The surface this antibody Fv covers on its target, a DUF1795 domain-containing protein from Bacillaceae, consists of one side of a helix, the strands beside it and the surrounding loops. All structures and binding effects here are computed rather than measured, and may be mistaken.

Target sequence: MLDEVDRTNFNVLVESLPEEMTLDEYISLATSNTGFEYLSNENYTVDGQEWNEVVSLNHQEGTKLNQRTFMIGTDVYIFSYASLPENYDKHIEVFESITDSVAIQ

Starting design: VH: EVQLVESGGGLVQPGGSLRLSCAASGFGFFDNSMHWVRQAPGKGLEWVGALYSSGTEEYNSNLKSRFTISRDTSKNTVYLQMNSLRAEDTAVYYCARAVWWGFFYLLVYWGQGTLVTVSS VL: DIQMTQSPSSLSASVGDRVTITCRASESIEHSVSWYQQKPGKAPKLLIYNALFRRSGVPSRFSGSGSGTDFTLTISSLQPEDFATYYCKQDYSDPATFGQGTKVEIK

A model of the two together, with the target as the first chain:
Amino acid sequence: MLDEVDRTNFNVLVESLPEEMTLDEYISLATSNTGFEYLSNENYTVDGQEWNEVVSLNHQEGTKLNQRTFMIGTDVYIFSYASLPENYDKHIEVFESITDSVAIQ
Amino acid sequence: EVQLVESGGGLVQPGGSLRLSCAASGFGFFDNSMHWVRQAPGKGLEWVGALYSSGTEEYNSNLKSRFTISRDTSKNTVYLQMNSLRAEDTAVYYCARAVWWGFFYLLVYWGQGTLVTVSS
Amino acid sequence: DIQMTQSPSSLSASVGDRVTITCRASESIEHSVSWYQQKPGKAPKLLIYNALFRRSGVPSRFSGSGSGTDFTLTISSLQPEDFATYYCKQDYSDPATFGQGTKVEIK
Repeated sequence: MLDEVDRTNFNVLVESLPEEMTLDEYISLATSNTGFEYLSNENYTVDGQEWNEVVSLNHQEGTKLNQRTFMIGTDVYIFSYASLPENYDKHIEVFESITDSVAIQ
Repeated sequence: EVQLVESGGGLVQPGGSLRLSCAASGFGFFDNSMHWVRQAPGKGLEWVGALYSSGTEEYNSNLKSRFTISRDTSKNTVYLQMNSLRAEDTAVYYCARAVWWGFFYLLVYWGQGTLVTVSS
Repeated sequence: DIQMTQSPSSLSASVGDRVTITCRASESIEHSVSWYQQKPGKAPKLLIYNALFRRSGVPSRFSGSGSGTDFTLTISSLQPEDFATYYCKQDYSDPATFGQGTKVEIK
């Protein structure tokens, strides 16, 4: 599948929240006790939909992450990209292209 | 589909040693962080330890001197080496794979467990 | 080590009942609690994580609440497949620790 030393991974998750919260409130909650070093945290917009992007280092696992998140009602959609730091740039544009192409009505 | 299969359980005498294996298959290779959790008969779950993809090891402090986790990356297999076994080590041993579940690194995938019995 | 104390250790309930299980941490662990369901002879299954969030595929009758030291798992309308043992687990500090379990039995 992939090179044995290339640990790059993508996934997507949908979380159902017990109550409505803003994207900023969710991101604050979700990032508050991860133990990660956060390199950036920025909101942005694609086709009228607000997203958040966080970039972080997980020192325990030795990985670099990019996570892009949006919400519809109480559903949270989280797209995660993780790699070794030295491999981060190899596939990040694919991840960005995929998440930028998500169609939301 | 991620699958985890433990093996190597069995009957062993007190003071003996046993090596358990956890073979993983499926996708999610960057999540090579594997945990061991055990459950004595009729008792609750007890965390044994973990081997993270960085190579960092963590153990339940009561077991650290006797138990070691290692891996063979070519076989996608993690091992639990148990030495100086005691009757209290009798348990079903589960391996579990931690994955990113949203922003959280959680024990989502579990094997079926392998029984270790330590008795004369 | 952070101790996790579950209450009750067992309960009997009927299908359709609302069931509440509590878990108390010996020190503040913010939201770092997960809940697992285990049926006899089976591996635990993750239900709830970070105190509040339901794993994909888990029925909506399961919910989690709490923060700090006091946490609750609620089953709003108990179903036959929900008779099992439930465990809370903290991930706040090493070593990870489980509660002693709550067995939910049919009345």

H: and L: mark the binder's heavy and light chains, and unprefixed residues belong to the target. Numbering is sequential along each chain. Each candidate is made from, and compared with, the reference, the best design so far. Its mutations are kept only if predicted binding improves.

What happens with H:Tyr52→Pro in CDR-H2 and H:Phe103→Asp in CDR-H3?

Result: Predicted binding is greatly reduced, and no reliable complex emerges. H:Tyr52 lies against loop residues Gln60 and Glu61, while H:Phe103 fills a pocket between the helix (Tyr26, Ile27, Ala30, Thr31) and the strands (Val54, Gln67, Ile78). Burying a charge there is probably costly, though proline may also distort CDR-H2.

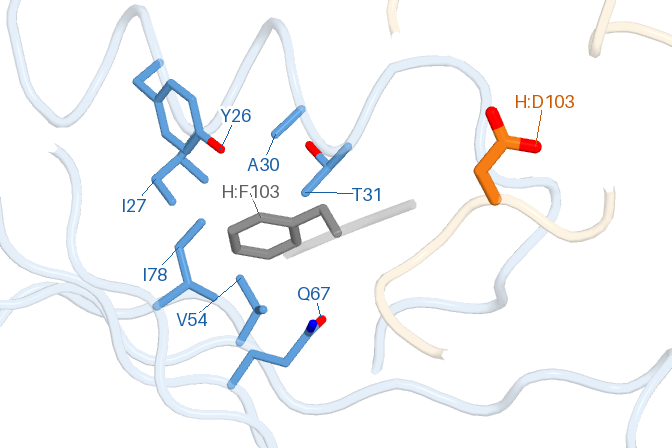
H:Phe103→Asp laid onto the reference pose near Tyr26, Ala30 and Ile78, with the old side chain gray, the new one orange and target residues blue. These views use one predicted model apiece and draw its polar contacts as dashes; some don't hold up in repeat predictions, and the text doesn't count them.

How does the binder fare with H:Tyr52→Asp, H:Ser54→Gly and L:Ser56→Ala?

Result: Predicted affinity falls. H:Asp52 only grazes Gln60 and Glu61, and may repel the latter. H:Gly54 loses the serine's hydrogen bond to the Gln60 backbone and its packing against Glu61. L:56 makes no lasting contact in either form.

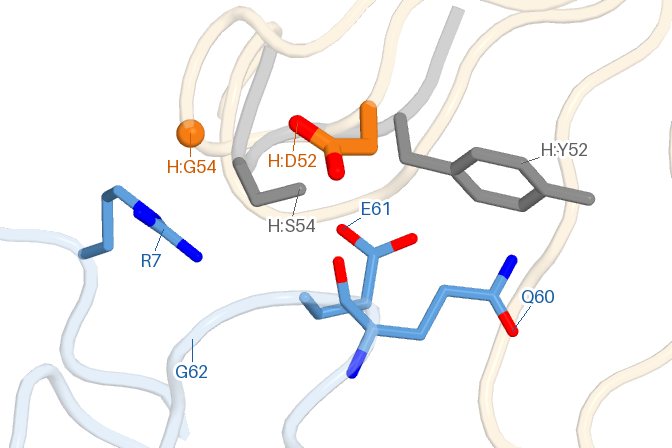
H:Tyr52→Asp and H:Ser54→Gly beside Gln60, Glu61 and Gly62.

What about H:Phe29→Asn in CDR-H1 with H:Tyr52→Asn?

Result: Predicted binding is essentially unchanged. H:Asn52 still rests against Glu61 and adds a hydrogen bond to the Gln60 backbone, while H:29 skims Arg7 as before. Gains and losses elsewhere may cancel: H:Trp100 gains a backbone hydrogen bond to Asn11, for example, but L:Tyr49 loses its bond to Glu15.

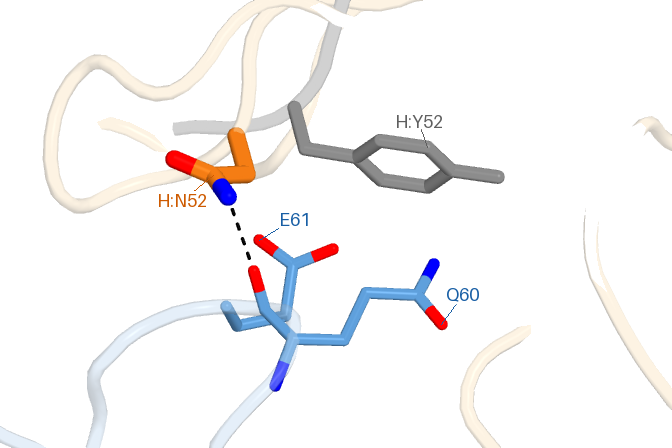
H:Tyr52→Asn with Gln60 and Glu61.

What follows from H:Glu58→Ser and H:Trp101→Tyr?

Result: Predicted affinity stays about level. Tyrosine covers strand residue Leu13 as tryptophan does, suggesting that either ring serves. H:Glu58 gives up only a marginal contact with Gln60.

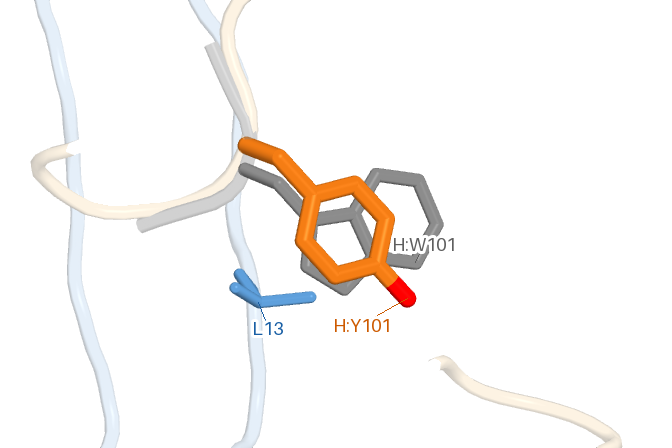
H:Trp101→Tyr with Leu13.

Suppose H:Asp31→Val is paired with H:Tyr105→Trp?

Result: The pair reduces predicted binding. H:Val31 gains contact with Thr63, and H:Trp105 lies against Phe36 as well as Glu61, but the tyrosine's hydrogen bond to Glu61 disappears. The extra packing may not repay that loss.

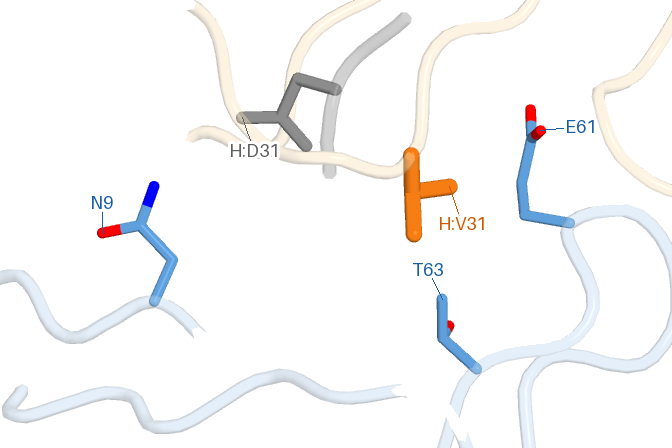
H:Asp31→Val near Asn9, Glu61 and Thr63.

What do H:Tyr52→Ile and H:Gly102→Asp do?

Result: Predicted affinity falls sharply, with no dependable pose. In the reference, H:Gly102 comes close enough to hydrogen-bond to Gln67 through its backbone. A charged side chain may not fit there, although losing the H:52 ring could contribute.

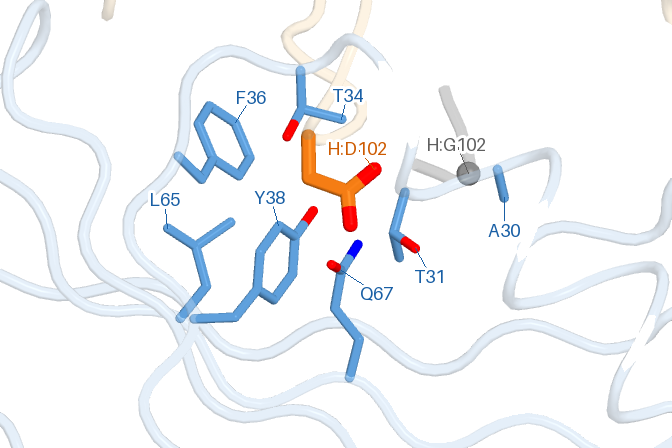
H:Gly102→Asp laid onto the reference pose among Thr31, Phe36, Leu65 and Gln67.

How do H:Tyr52→Arg and L:His31→Asn compare with the reference?

Result: Predicted binding is reduced. H:Arg52 keeps the packing against Gln60 and Glu61 and adds a salt bridge to Glu61. However, L:Asn31 hardly reaches the helix residue Leu29 that histidine covers, and L:Tyr92 loses Asn33. These light-chain losses may outweigh an exposed salt bridge.

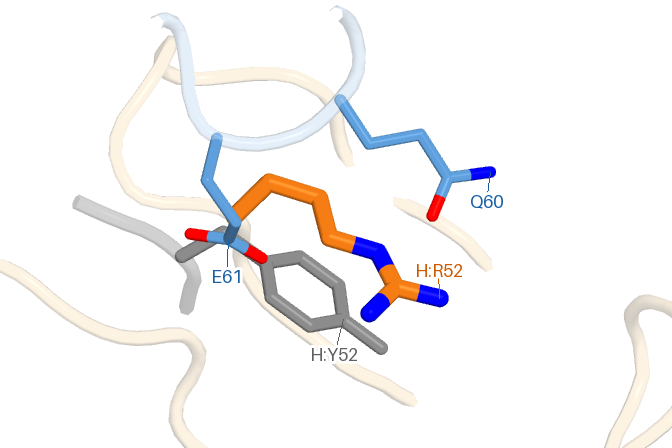
H:Tyr52→Arg with Gln60 and Glu61.

What comes of combining H:Phe27→Val, H:Phe29→Tyr and H:Tyr52→Thr?

Result: Predicted affinity falls. The shorter H:Thr52 keeps Glu61 but loses Gln60. H:27 still has no stable contact and H:29 still brushes Arg7, so any effect of theirs may come through the shape of CDR-H1.

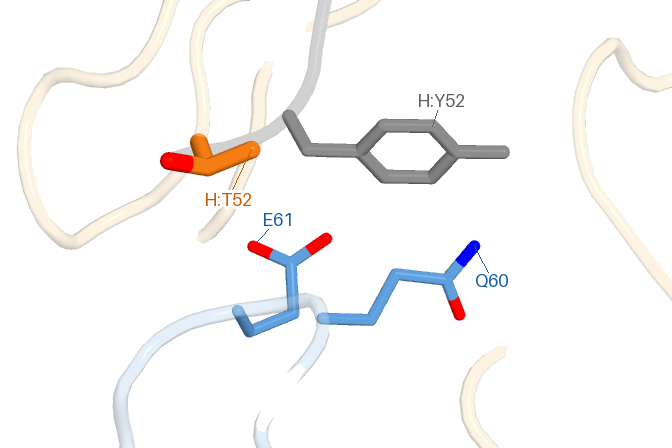
H:Tyr52→Thr beside Gln60 and Glu61.

And H:Ser53→Arg together with the framework mutation L:Tyr49→Ala?

Result: These reduce predicted binding. H:Arg53 lies against Glu61 without forming a salt bridge, and of the serine's hydrogen bonds to that residue, only the one from the binder's backbone survives. L:Ala49 loses both the tyrosine's packing and its hydrogen bond with Glu15. Either loss could be responsible.

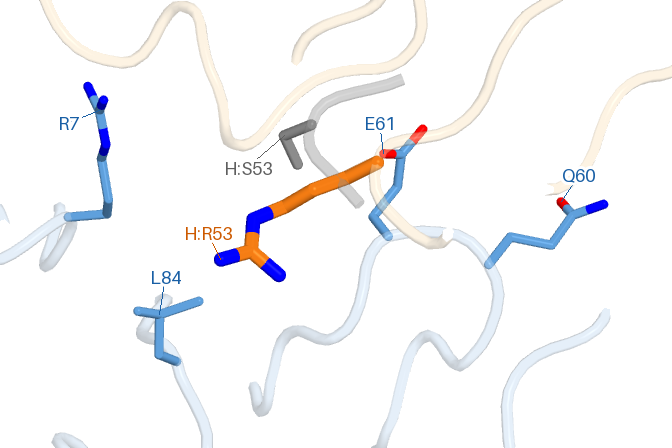
H:Ser53→Arg near Arg7, Gln60, Glu61 and Leu84.

What is the effect of H:Phe30→Ser with H:Phe103→Tyr?

Result: Predicted binding is improved, and this candidate becomes the reference. H:Tyr103 keeps the phenylalanine's pocket contacts, and its hydroxyl hydrogen-bonds to Thr69. H:Ser30 gives up packing against Asn9. The new bond is the likelier source of the gain, though neither mutation is tested alone.

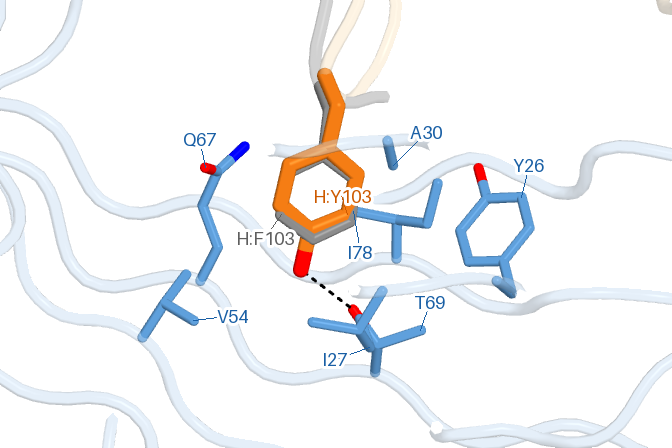
H:Phe103→Tyr among Tyr26, Ile27, Val54, Thr69 and Ile78.

What happens with H:Ser33→Met, H:Ser54→Asn and H:Tyr105→His?

Result: Predicted affinity falls steeply, and the binder cannot be placed with confidence. In the reference, H:Ser33 hydrogen-bonds to Glu61 and H:Ser54 to the Gln60 backbone, while H:Tyr105 only grazes Gln60. Larger side chains in place of the serines may crowd this loop.

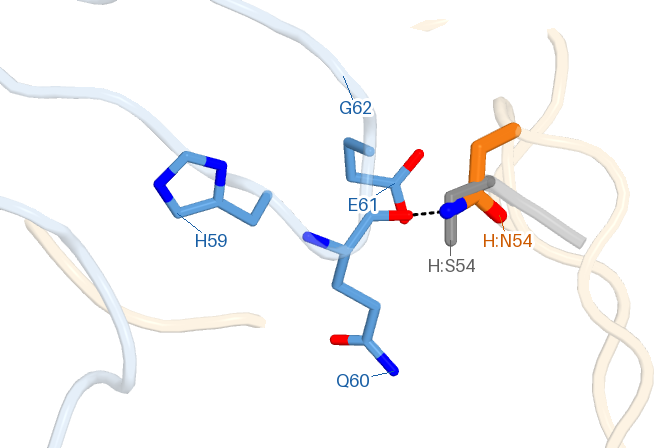
H:Ser54→Asn beside His59, Gln60, Glu61 and Gly62.

How does the design respond to H:Ser53→Gly, H:Trp100→Leu and L:Phe53→Ile?

Result: Predicted affinity rises, and all three pass into the reference. H:Gly53 bonds to Glu61 through its backbone in place of the serine's side chain, and H:Ser54 gains a backbone-to-backbone bond with Glu61. H:Leu100 packs against Leu65 where tryptophan meets Phe36. L:Ile53 keeps Glu15 and Leu17 but releases Pro18, Tyr26 and Leu29. Smaller side chains may let the backbones fit more closely, but no single mutation can be credited.

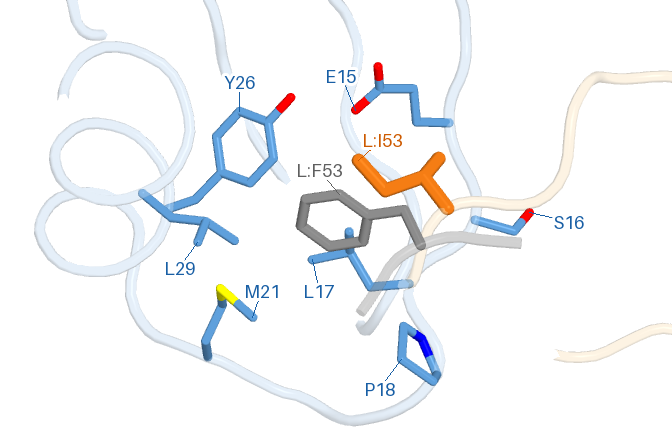
L:Phe53→Ile near Glu15, Leu17, Pro18, Tyr26 and Leu29.

What about H:Phe104→Leu with L:Tyr49→Phe?

Result: Predicted binding is reduced. H:Leu104 trades Ala30 for Thr34. L:Phe49 still lies against Glu15 but lacks the hydroxyl to bond with it, a plausible cost. H:Ser54 also loses its backbone bond to Glu61, and a new salt bridge from H:Asp31 to Arg7 apparently fails to compensate.

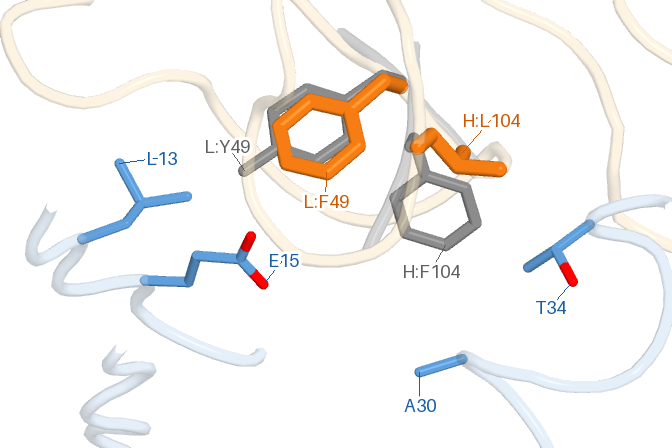
L:Tyr49→Phe and H:Phe104→Leu with Leu13, Glu15, Ala30 and Thr34.

Where do H:Leu100→Ala and L:Tyr92→Asn lead?

Result: Predicted binding is much reduced, and the binder adopts another pose. H:Ala100 leaves Leu65 for Leu13, Glu15 and Tyr26, and L:Asn92 loses the tyrosine's packing and backbone hydrogen bond with Asn33. The two larger side chains may help fix the binder's orientation.

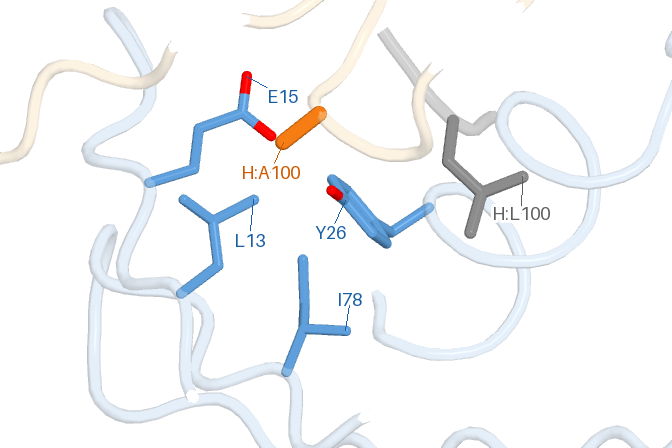
H:Leu100→Ala near Leu13, Glu15 and Tyr26, with the reference laid onto the candidate's pose.

What do H:Asn32→Arg and L:Asp94→Ile bring?

Result: Predicted affinity falls a long way, and the pose shifts. H:32 moves from slight contact with Arg7 and Glu61 to slight contact with Leu13. L:Ile94 cannot make the aspartate's hydrogen bond to Gln60, and H:Ser33 and H:Ser54 lose backbone bonds to Glu61. The hold on that loop seems to loosen.

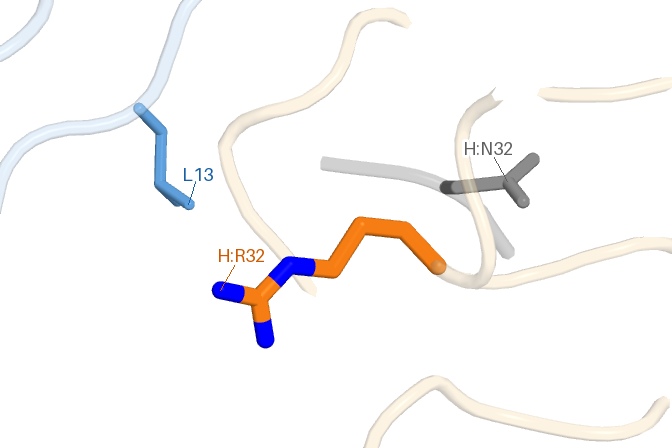
H:Asn32→Arg near Leu13, with the reference laid onto the candidate's pose.

How do H:Tyr52→Gly, H:Tyr103→Ala and L:Asn50→Ser fare?

Result: Predicted binding is severely reduced, and the binder sits differently. H:Ala103 only skims Leu29, Ala30 and Ser32, abandoning the pocket and the Thr69 bond. H:Gly52 loses Gln60, and L:50 swaps a faint contact with Leu29 for one with Ser32. The emptied pocket is probably the main cost.

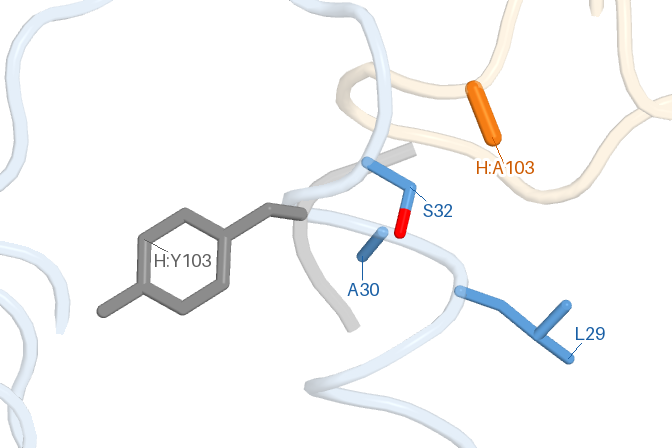
H:Tyr103→Ala near Leu29, Ala30 and Ser32, with the reference laid onto the candidate's pose.

What follows from L:Tyr49→Ser and L:Leu52→Val?

Result: Predicted affinity falls. Serine has a hydroxyl but seems too short to reach Glu15, and that contact vanishes. L:52 remains at the fringe of Pro18. L:Asn50 gains a hydrogen bond to the Leu29 backbone, while H:Ser54 loses its backbone bond to Glu61.

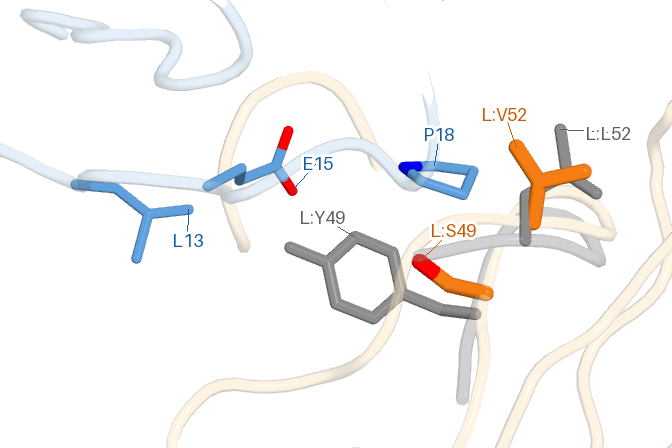
L:Tyr49→Ser and L:Leu52→Val with Leu13, Glu15 and Pro18.

What happens with H:Thr56→Ile and H:Phe104→His?

Result: Predicted binding is improved, and both enter the reference. Where phenylalanine simply rests against Ala30, H:His104 hydrogen-bonds to its backbone and packs against Thr34. Leucine also reaches Thr34 but cannot make that bond, so a polar ring may suit the helix end. H:Ile56 newly brushes His59 and Gln60, H:Ser54 packs against Glu61 and L:Asn50 against Leu29, so the credit may be shared.

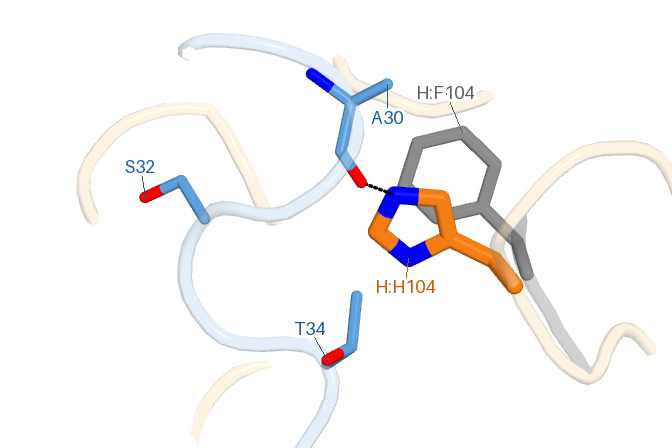
H:Phe104→His with Ala30, Ser32 and Thr34.

This candidate is the best overall, with a confidently modelled interface and predicted binding greatly improved over the start. It carries H:Phe30→Ser, H:Ser53→Gly, H:Thr56→Ile, H:Trp100→Leu, H:Phe103→Tyr, H:Phe104→His and L:Phe53→Ile.

Final design: VH: EVQLVESGGGLVQPGGSLRLSCAASGFGFSDNSMHWVRQAPGKGLEWVGALYGSGIEEYNSNLKSRFTISRDTSKNTVYLQMNSLRAEDTAVYYCARAVLWGYHYLLVYWGQGTLVTVSS VL: DIQMTQSPSSLSASVGDRVTITCRASESIEHSVSWYQQKPGKAPKLLIYNALIRRSGVPSRFSGSGSGTDFTLTISSLQPEDFATYYCKQDYSDPATFGQGTKVEIK

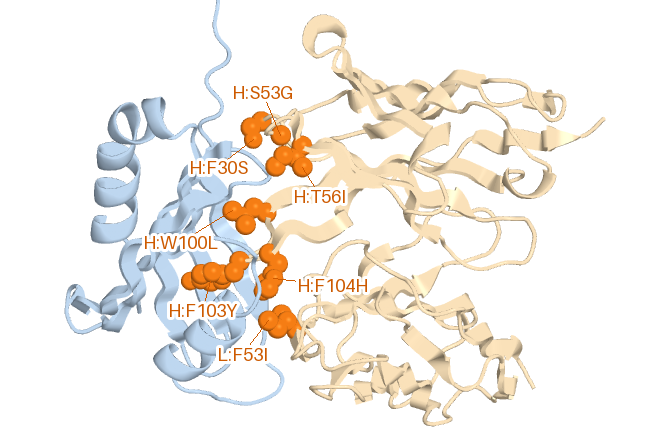
The final complex, with the target pale blue, the binder pale orange and side chains that differ from the start as orange spheres.

So what does this target want? Every candidate combines mutations, so the lessons for single positions are inferences. The predictions favor an aromatic ring at H:103 in the pocket between helix and strands, preferably tyrosine to reach Thr69. Around it they favor glycine at H:102 against Gln67, leucine at H:100 against Leu65, an aromatic at H:101 over Leu13 and histidine at H:104 for the Ala30 backbone.

At the Gln60–Glu61 loop, they favor small residues that allow close hydrogen bonding (H:Ser33, H:Gly53, H:Ser54), with tyrosine or perhaps asparagine at H:52. On the light chain, they favor L:Tyr49 bonding to Glu15, L:His31 on Leu29 and L:Tyr92 on Asn33. They disfavor emptying the pocket, placing charge in or beside it, crowding the loop, and giving up established contacts for an exposed salt bridge.